Fitting a nanobody to a helix-turn-helix XRE domain protein

A surface that mixes charged and greasy side chains poses an awkward chemical problem. Covering a hydrophobic patch releases water, but covering the lysine next door strips a charge of its solvent, and a binder has to manage both at once. The target here, a helix-turn-helix XRE domain protein from Desulfuromonadales, offers just such a surface, spread over helices and neighboring loops. All the structures and binding outcomes below are computed, and none has been measured.

The target sequence, which may be one domain of the protein, is: MKRPDAKEMKRLRQEFFNDIEEGRITLAEATRRMRKILGMNRREYAEKVLKIGFETLQAVETGKGNPTLKTLKIIGAPFGLEVGFVRKKGE

The starting nanobody is: EVKLVESGGGLVQPGGSLRLSCAASGFTISNKDMGWYRQTPGKQRDLVADIYPADITAYGDSVKGRFTISRDNTKNTVYLQMNSLKPEDTAVYYCARHESSGRKIYYYWGQGTQVTVSS

Structure prediction before any mutation:
Amino acid sequence: MKRPDAKEMKRLRQEFFNDIEEGRITLAEATRRMRKILGMNRREYAEKVLKIGFETLQAVETGKGNPTLKTLKIIGAPFGLEVGFVRKKGE
Amino acid sequence: EVKLVESGGGLVQPGGSLRLSCAASGFTISNKDMGWYRQTPGKQRDLVADIYPADITAYGDSVKGRFTISRDNTKNTVYLQMNSLKPEDTAVYYCARHESSGRKIYYYWGQGTQVTVSS
């Protein structure tokens, strides 16, 4: 994977945070997107950035498993995200 | 109150090195997006380097390989190590905390420190 330069990184992060704020992205999609913004494959991201097991990250990215609150906090940390509730959008 | 104070600027010869410091107060830098920007007269501020939580960094093309952004969370301070300096690196350097919200990026700026690369 190719790592974005600073301007592209900033643009991709801005799009990502907007999608988060708009409620348009699931936990699985967000987790996968955070990794892709950094230009990393799943194993590299799990091992070097998150310091969790490959299969733990895979389960979250595919919408499977039952991640602990601690795992979710670890996943959000590189992007300064916290775990919380969001109000469902109408319709 | 969010406050950022830059230091370490000065006059240096081409090929030389400088280390800039940005002391932060009013917040903890460890989980914030921080960066260095620079500006020459009559131009917009240019992104030099960003550091994100988990010490993920990104650089502008013109400084990649020569500049290194880092932070020391115990001193609540962000650094910019500048090596192999060139005259075109001459600018006022600003420390920033930045946040994305909506489709905009919001900034807290320091007052800047002058870097001059000249013989």
């Amino acid at each position: 994977m190719k790592r974005p330069d600073a301007k592209e990184m900033k643009r991709l992060r801005q799009e990502f945070f907007n999608d988060i704020e708009e409620g348009r992205i699931t936990l699985a999609e967000a987790t996968r997107r955070m990794r892709k913004i950094l230009g990393m494959n799943r194993r590299e991201y799990a091992e070097k950035v998150l310091k969790i097991g490959f299969e733990t990250l895979q389960a979250v990215e595919t919408g499977k498993g039952n991640p602990t609150l601690k795992t979710l906090k670890i996943i959000g940390a590189p992007f300064g995200l916290e775990v919380g509730f969001v109000r469902k959008k109408g319709e | 109150e969010v406050k950022l104070v830059e230091s370490g600027g000065g006059l240096v010869q081409p090929g030389g090195s400088l280390r800039l410091s940005c002391a932060a107060s009013g917040f903890t830098i460890s989980n914030k997006d921080m960066g260095w920007y620079r500006q020459t007269p009559g131009k917009q501020r240019d992104l030099v380097a960003d550091i994100y939580p988990a010490d993920i960094t990104a650089y502008g093309d013109s400084v990649k390989g020569r500049f290194t952004i880092s932070r020391d969370n115990t001193k609540n301070t962000v650094y910019l190590q500048m090596n192999s300096l060139k005259p075109e690196d001459t600018a006022v350097y600003y420390c920033a905390r930045h946040e994305s919200s909506g489709r905009k990026i919001y900034y807290y700026w320091g007052q800047g420190t002058q870097v001059t690369v000249s013989s």

Residues are numbered sequentially along each chain, with no antibody numbering scheme. In the starting model, the binder's D50, Y37 and H98 gather around target K10, and binder D33, in the first binding loop (CDR1), forms a salt bridge with target R13. CDR2 covers target A6, M9, L38 and P78, while CDR3 lies along target Q14, F17, N18 and E21. Each trial makes substitutions in the current lead, the best nanobody so far, and is judged against it.

Trial 1 makes H98->W + S100->Y in CDR3, and the pair is predicted to be harmless but no help. Binder H98 gives up its hydrogen bond to target K10, and the tryptophan rests against target R13 and F17. The tyrosine keeps the serine's contact with F17 and adds hydrogen bonds to target N18 and E21. The nanobody also docks differently, so these may be exchanges more than additions. The starting design remains the current lead.

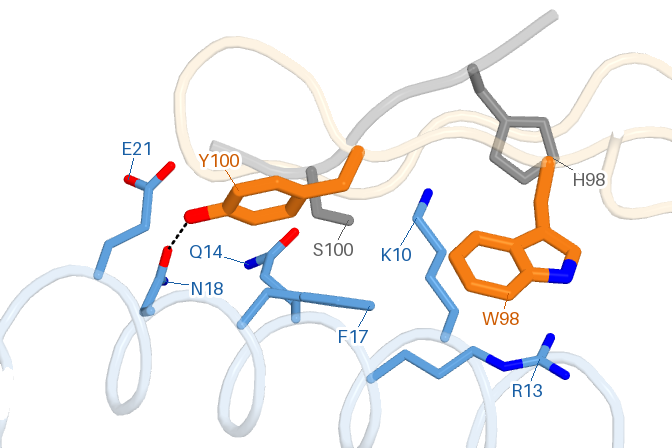
H98->W + S100->Y near target K10, R13, F17, N18 and E21, with old side chains in gray, new ones in orange and target residues in blue. Only one of the repeated predictions is pictured each time, with dashes for its possible hydrogen bonds; the description keeps to bonds found in a majority of the models.

With K104->T in trial 2, the modelled interaction stays about the same. Lysine and threonine alike only graze target Q14 from this CDR3 position. Nearby, binder R103 loses a contact with target N18 but also escapes the like charge of target R24, which may offset the loss. The substitution is not kept.

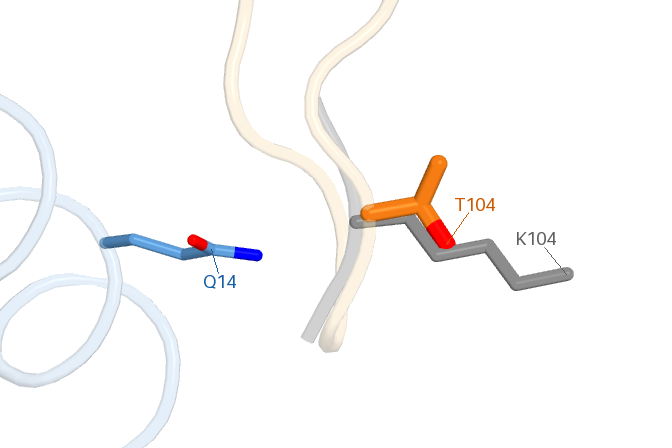
K104->T beside target Q14.

Trial 3, P53->S + S101->R, is a predicted loss and is dropped. Serine touches target P78 just as the CDR2 proline does, and CDR3 position 101 hardly reaches target E21 with either side chain. The contacts do not explain this result.

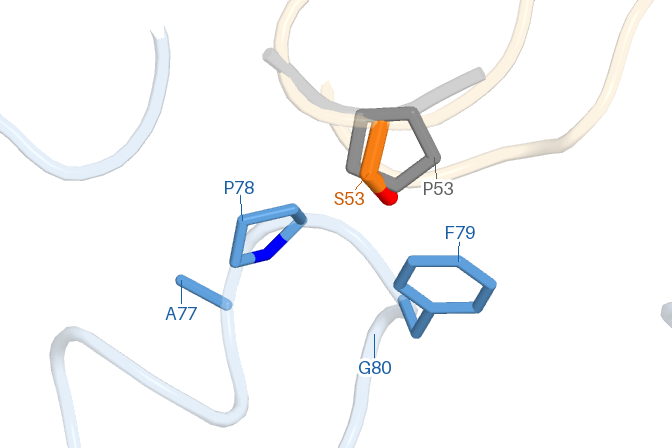
P53->S with target A77, P78, F79 and G80.

In trial 4, D50->Q + I56->Q is computed to be strongly unfavorable. In the current lead, these CDR2 residues supply a salt bridge to target K10 and a hydrophobic contact with target L38. With the glutamines, the nanobody cannot be placed reliably, so there are no new contacts to read. Removing either the charge or the greasy side chain could be responsible, and neither change is kept.

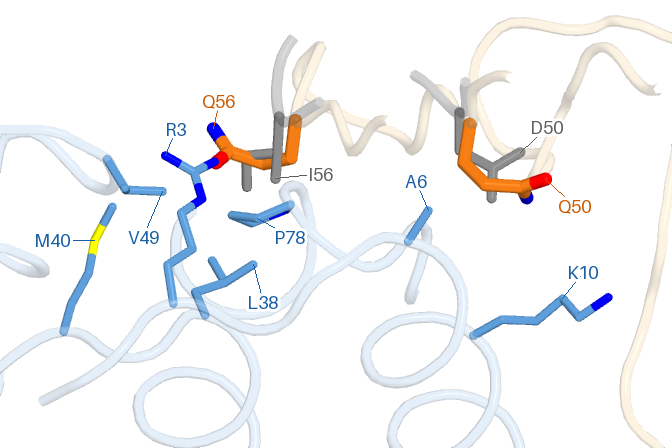
D50->Q + I56->Q with target residues including K10, L38 and P78.

Trial 5 brings D50->E + I105->V, and the modelled interaction gets weaker. Glutamate still pairs with target K10, but binder Y37 and H98 lose their hydrogen bonds to that lysine as binder Y107 gains one. In CDR3, valine retains the isoleucine's contact with target Q14 and no longer reaches K10. Two conservative changes seem enough to disturb the arrangement around the lysine, and the current lead stands.

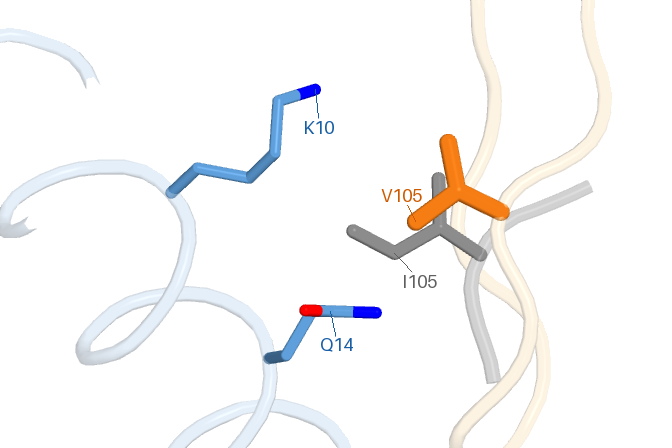
I105->V next to target K10 and Q14.

Trial 6 makes H98->E + S100->R, a predicted gain. At position 98, a hydrogen bond to target K10 becomes a salt bridge, giving the lysine another acidic partner alongside binder D50. The arginine lies against target F17, as the serine did, and adds a hydrogen bond to target N18. Together these apparently outweigh the hydrogen bonds lost from binder Y37 to target K10 and from the CDR3 backbone to target Q14 and E21. Both substitutions enter the current lead.

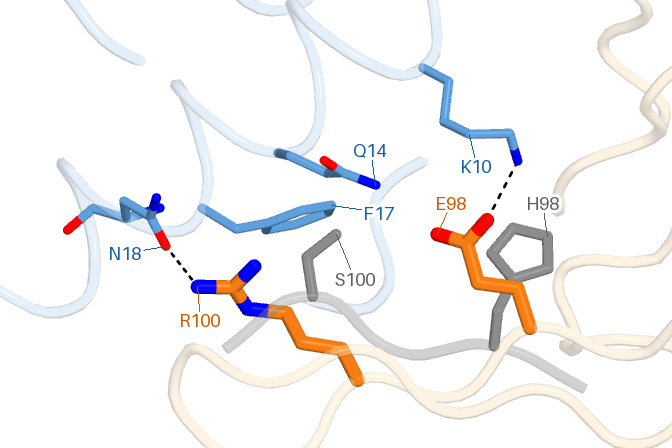
H98->E + S100->R among target K10, Q14, F17 and N18.

D33->Y + R100->V, in trial 7, is predicted to be harmful. Tyrosine trades the salt bridge with target R13 for packing against R13 and F79, plus a hydrogen bond to the F79 backbone. Valine still meets target F17 but cannot hydrogen bond to N18. The nanobody shifts, gaining a salt bridge from its D46 to target K7 and losing a backbone hydrogen bond from its T57 to target R3. The new contacts apparently fail to repay the old, and the pair is discarded.

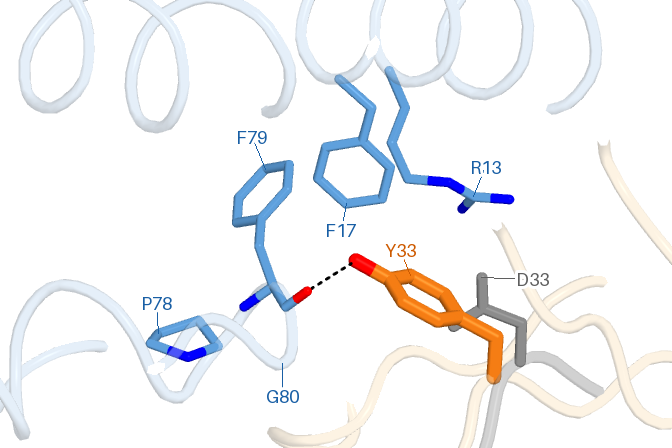
D33->Y with target R13, F17, P78 and F79.

Trial 8 introduces A58->L + Y107->L, and the result is expected to be a much weaker binder. Binder A58, in CDR2, sits against target A6 and M9, and leucine extends to K10 as well. Around it, binder L47 loses target A6, binder Y52 loses target M9, and the backbone hydrogen bond between binder Y59 and target A6 breaks. This suggests that the larger side chain props the surfaces apart. Position 107 merely goes from brushing target K10 to having no lasting contact. Neither change is retained.

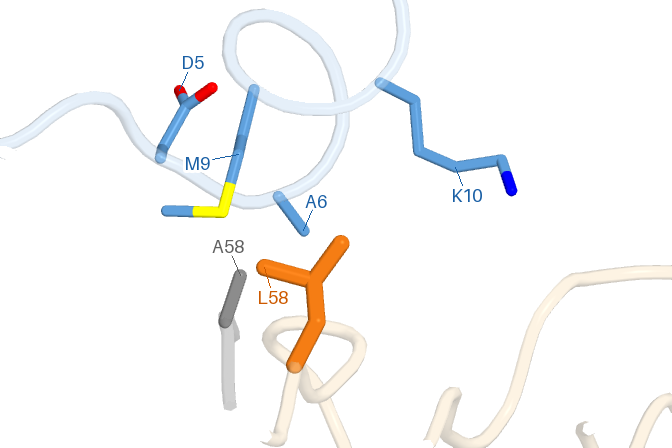
A58->L against target D5, A6, M9 and K10.

For trial 9, D33->W + R100->I gives a large predicted loss. Tryptophan spreads over target R13, L38 and F79 and hydrogen bonds to the P78 backbone, but the salt bridge is gone. Isoleucine keeps target F17 without the bond to N18. The nanobody shifts again, pulling its Y52, T57 and A58 away from target R13, R3 and M9, respectively. As in trial 7, local packing seems to come at the expense of the wider fit, and the current lead is unchanged.

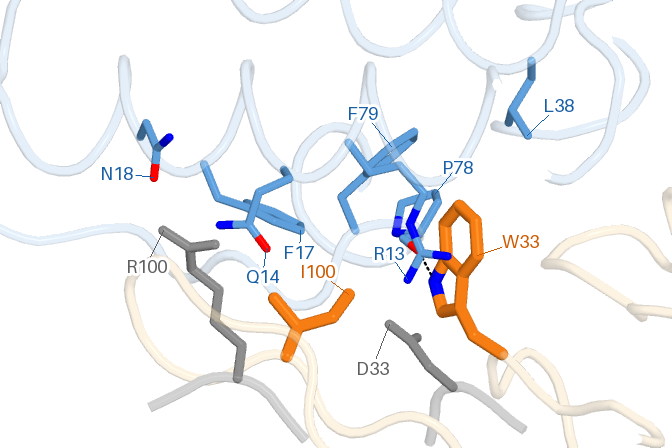
D33->W + R100->I with target R13, F17, N18, L38, P78 and F79.

Trial 10 pairs P53->W + A58->V, and the modelled interaction becomes far weaker. Tryptophan contacts target G80 where proline met P78. Valine still touches target A6 and M9, yet binder Y52 again loses M9 and binder Y59 its backbone bond to A6. The echo of trial 8 points to crowding at position 58, though the tryptophan may share the blame. Both are set aside.

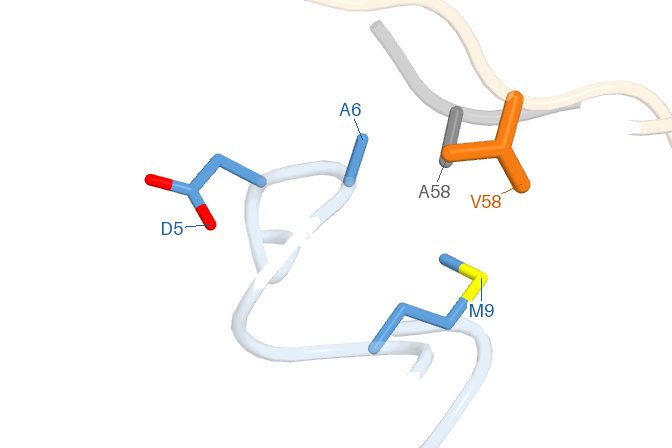
A58->V beside target D5, A6 and M9.

In trial 11, Y52->D + Y59->L is predicted to be very harmful. Before the change, the Y52 ring lies on target M9 and R13, and the Y59 backbone bonds to target A6. Afterward, no trustworthy docking arrangement emerges. Replacing a broad ring with a small charged group beside a methionine is a plausible cause, but the two CDR2 changes cannot be separated. The current lead keeps both tyrosines.

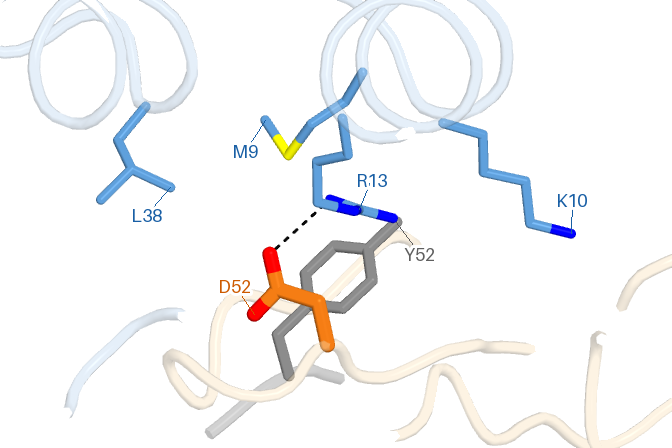
Y52->D with target M9, K10, R13 and L38.

Trial 12 introduces S30->R + A54->F, and the result is expected to be a stronger binder. Alanine at CDR2 position 54 only skims target P78, whereas phenylalanine reaches a hydrophobic patch made of target V49, A77 and P78. Position 30, in CDR1, has no persistent target contact before or after. Covering the patch is therefore the likelier explanation, although the phenylalanine is not tested alone. Both substitutions are carried forward.

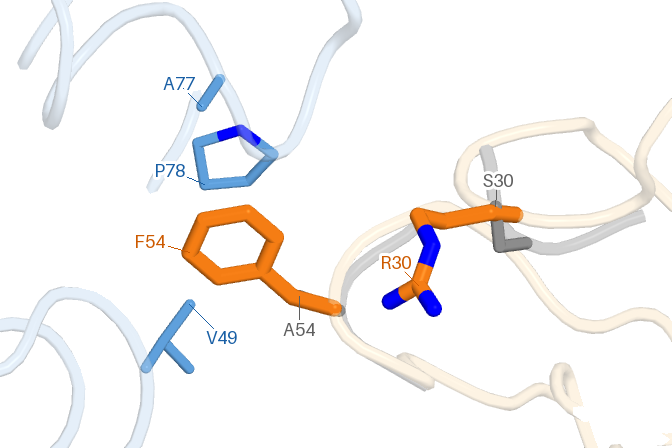
S30->R + A54->F, shown with target V49, A77 and P78.

T57->Y + R100->L, in trial 13, is computed to be unfavorable. The hydrogen bond from CDR2 position 57 to target R3 survives, as a backbone bond can when the side chain changes. Leucine rests on target Q14 and F17 but lacks the arginine's hydrogen bond to N18. Elsewhere, binder P53 slips off target P78 and binder I105 picks up target K10. The missing polar tip at position 100 may matter, and the pair is dropped.

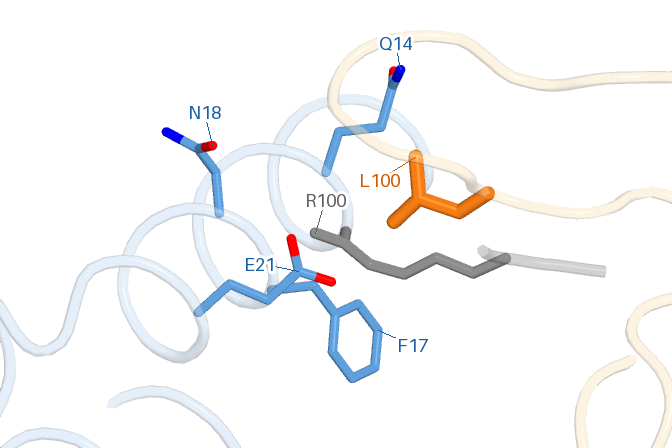
R100->L among target Q14, F17, N18 and E21.

Trial 14 makes P53->V alone, which is predicted to be helpful. Valine contacts target F79 in place of P78, and binder I56 moves onto P78. A compact hydrophobic side chain seems to let CDR2 cover more of this target loop, something that neither serine nor tryptophan achieved in the earlier pairs. V53 joins the current lead.

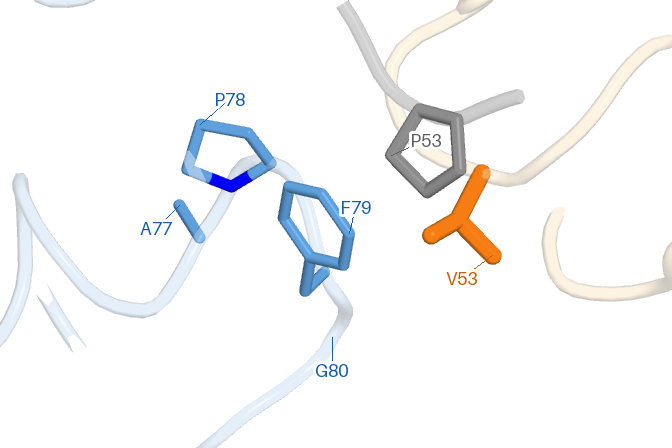
P53->V with target A77, P78, F79 and G80.

Trial 15 makes A58->L alone, for a large predicted loss. Leucine again adds target K10 to the alanine's contacts with A6 and M9, while binder L47, Y52 and T57 lose their hold on target A6, M9 and R3, respectively. This time the damage belongs to one substitution, supporting the inference that there is little room here. Alanine stays.

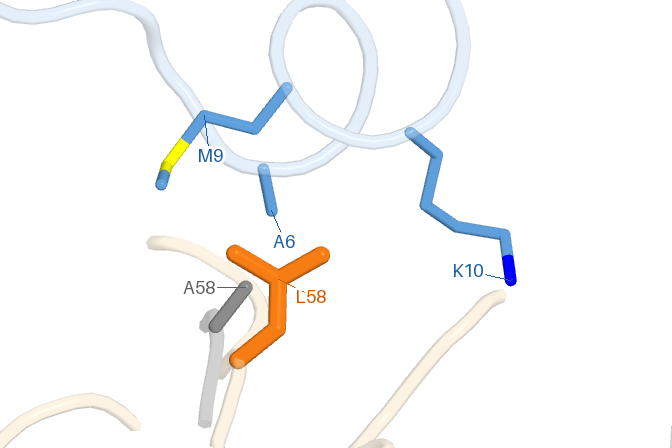
A58->L against target A6, M9 and K10.

With R30->I in trial 16, predicted binding is essentially unchanged. Neither side chain settles against the target, which fits the idea that arginine was a passenger in trial 12. The current lead retains R30.

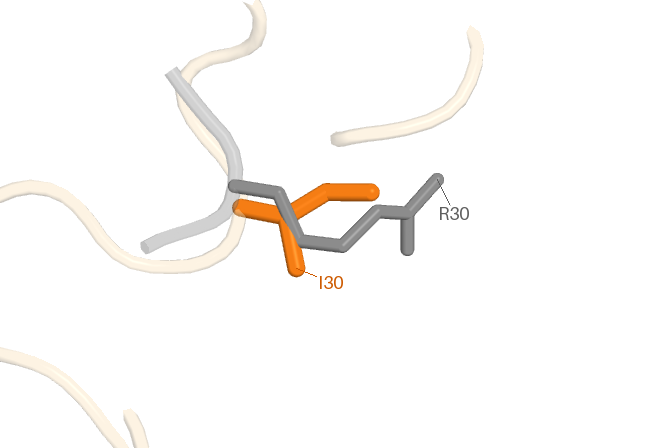
R30->I, with no target residue near enough to be drawn.

Trial 17, R100->K, is computed to be neutral. In the current lead, the arginine now lies along target Q14 and F17 and forms a salt bridge with E21. Lysine does the same and adds a hydrogen bond to target N18. Either one appears to supply a long hydrocarbon stem with a positive tip, and arginine is kept.

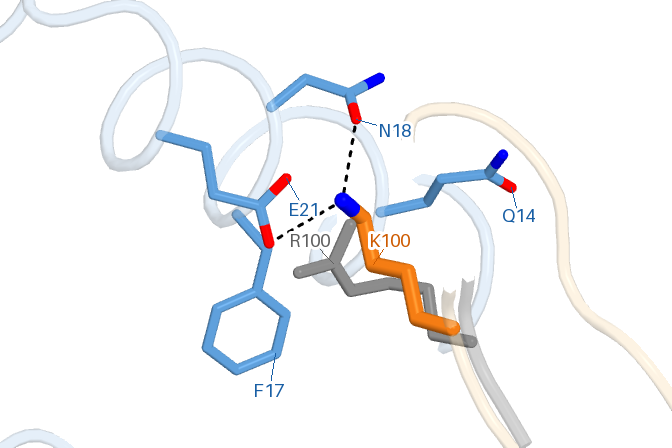
R100->K among target Q14, F17, N18 and E21.

In trial 18, T57->E + E98->H makes the modelled interaction weaker. Position 57 keeps its backbone bond to target R3, while the salt bridge from position 98 to target K10 reverts to a hydrogen bond. The lost charge pair is the visible suspect, though a cost from the new glutamate cannot be excluded. Neither substitution is adopted.

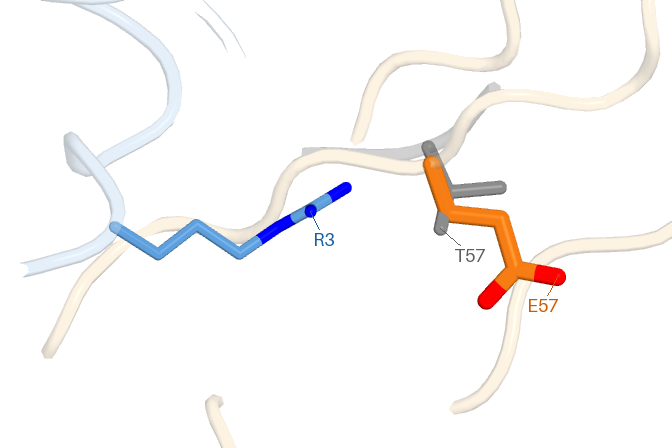
T57->E beside target R3.

The best design overall is the one from trial 14, carrying S30->R + P53->V + A54->F + H98->E + S100->R. It is expected to be a much stronger binder than the starting nanobody, and its interface is predicted with confidence.

Its sequence is: EVKLVESGGGLVQPGGSLRLSCAASGFTIRNKDMGWYRQTPGKQRDLVADIYVFDITAYGDSVKGRFTISRDNTKNTVYLQMNSLKPEDTAVYYCAREERSGRKIYYYWGQGTQVTVSS

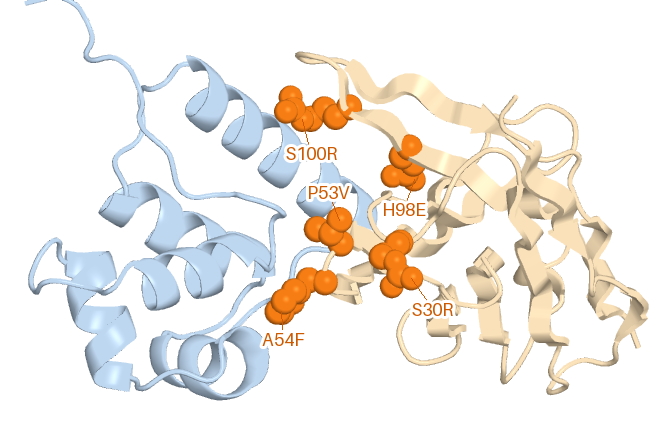
The whole final complex, with the target in pale blue, the binder in pale orange and the side chains that differ from the start as orange spheres.

Against this target, the predictions favor a binder that matches charge in one region and hydrophobic shape in another. Target K10 is best served by acids at binder positions 50 and 98, aspartate and glutamate respectively, with I105 alongside. Position 100 suits arginine or lysine, which can lie across target F17 and reach E21, while binder R103 pairs with target E22. In CDR2, the preferred set is an aromatic Y52 on target M9 and R13, a compact V53 on target F79, F54 on the target's V49, A77 and P78, and I56 on target L38 and P78. Position 58 should stay small, which appears to let the backbone at binder positions 57 and 59 bond to target R3 and A6.

The clearest thing to avoid is bulk at position 58. On the less certain evidence of paired substitutions, the predictions also disfavor replacing binder D50 or Y52, putting a purely aliphatic residue at 100, or putting a large aromatic at 33, even though D33 is not among the final design's main contacts. A side chain that touches more of this target is a poor trade if it pushes its neighbors off the surface.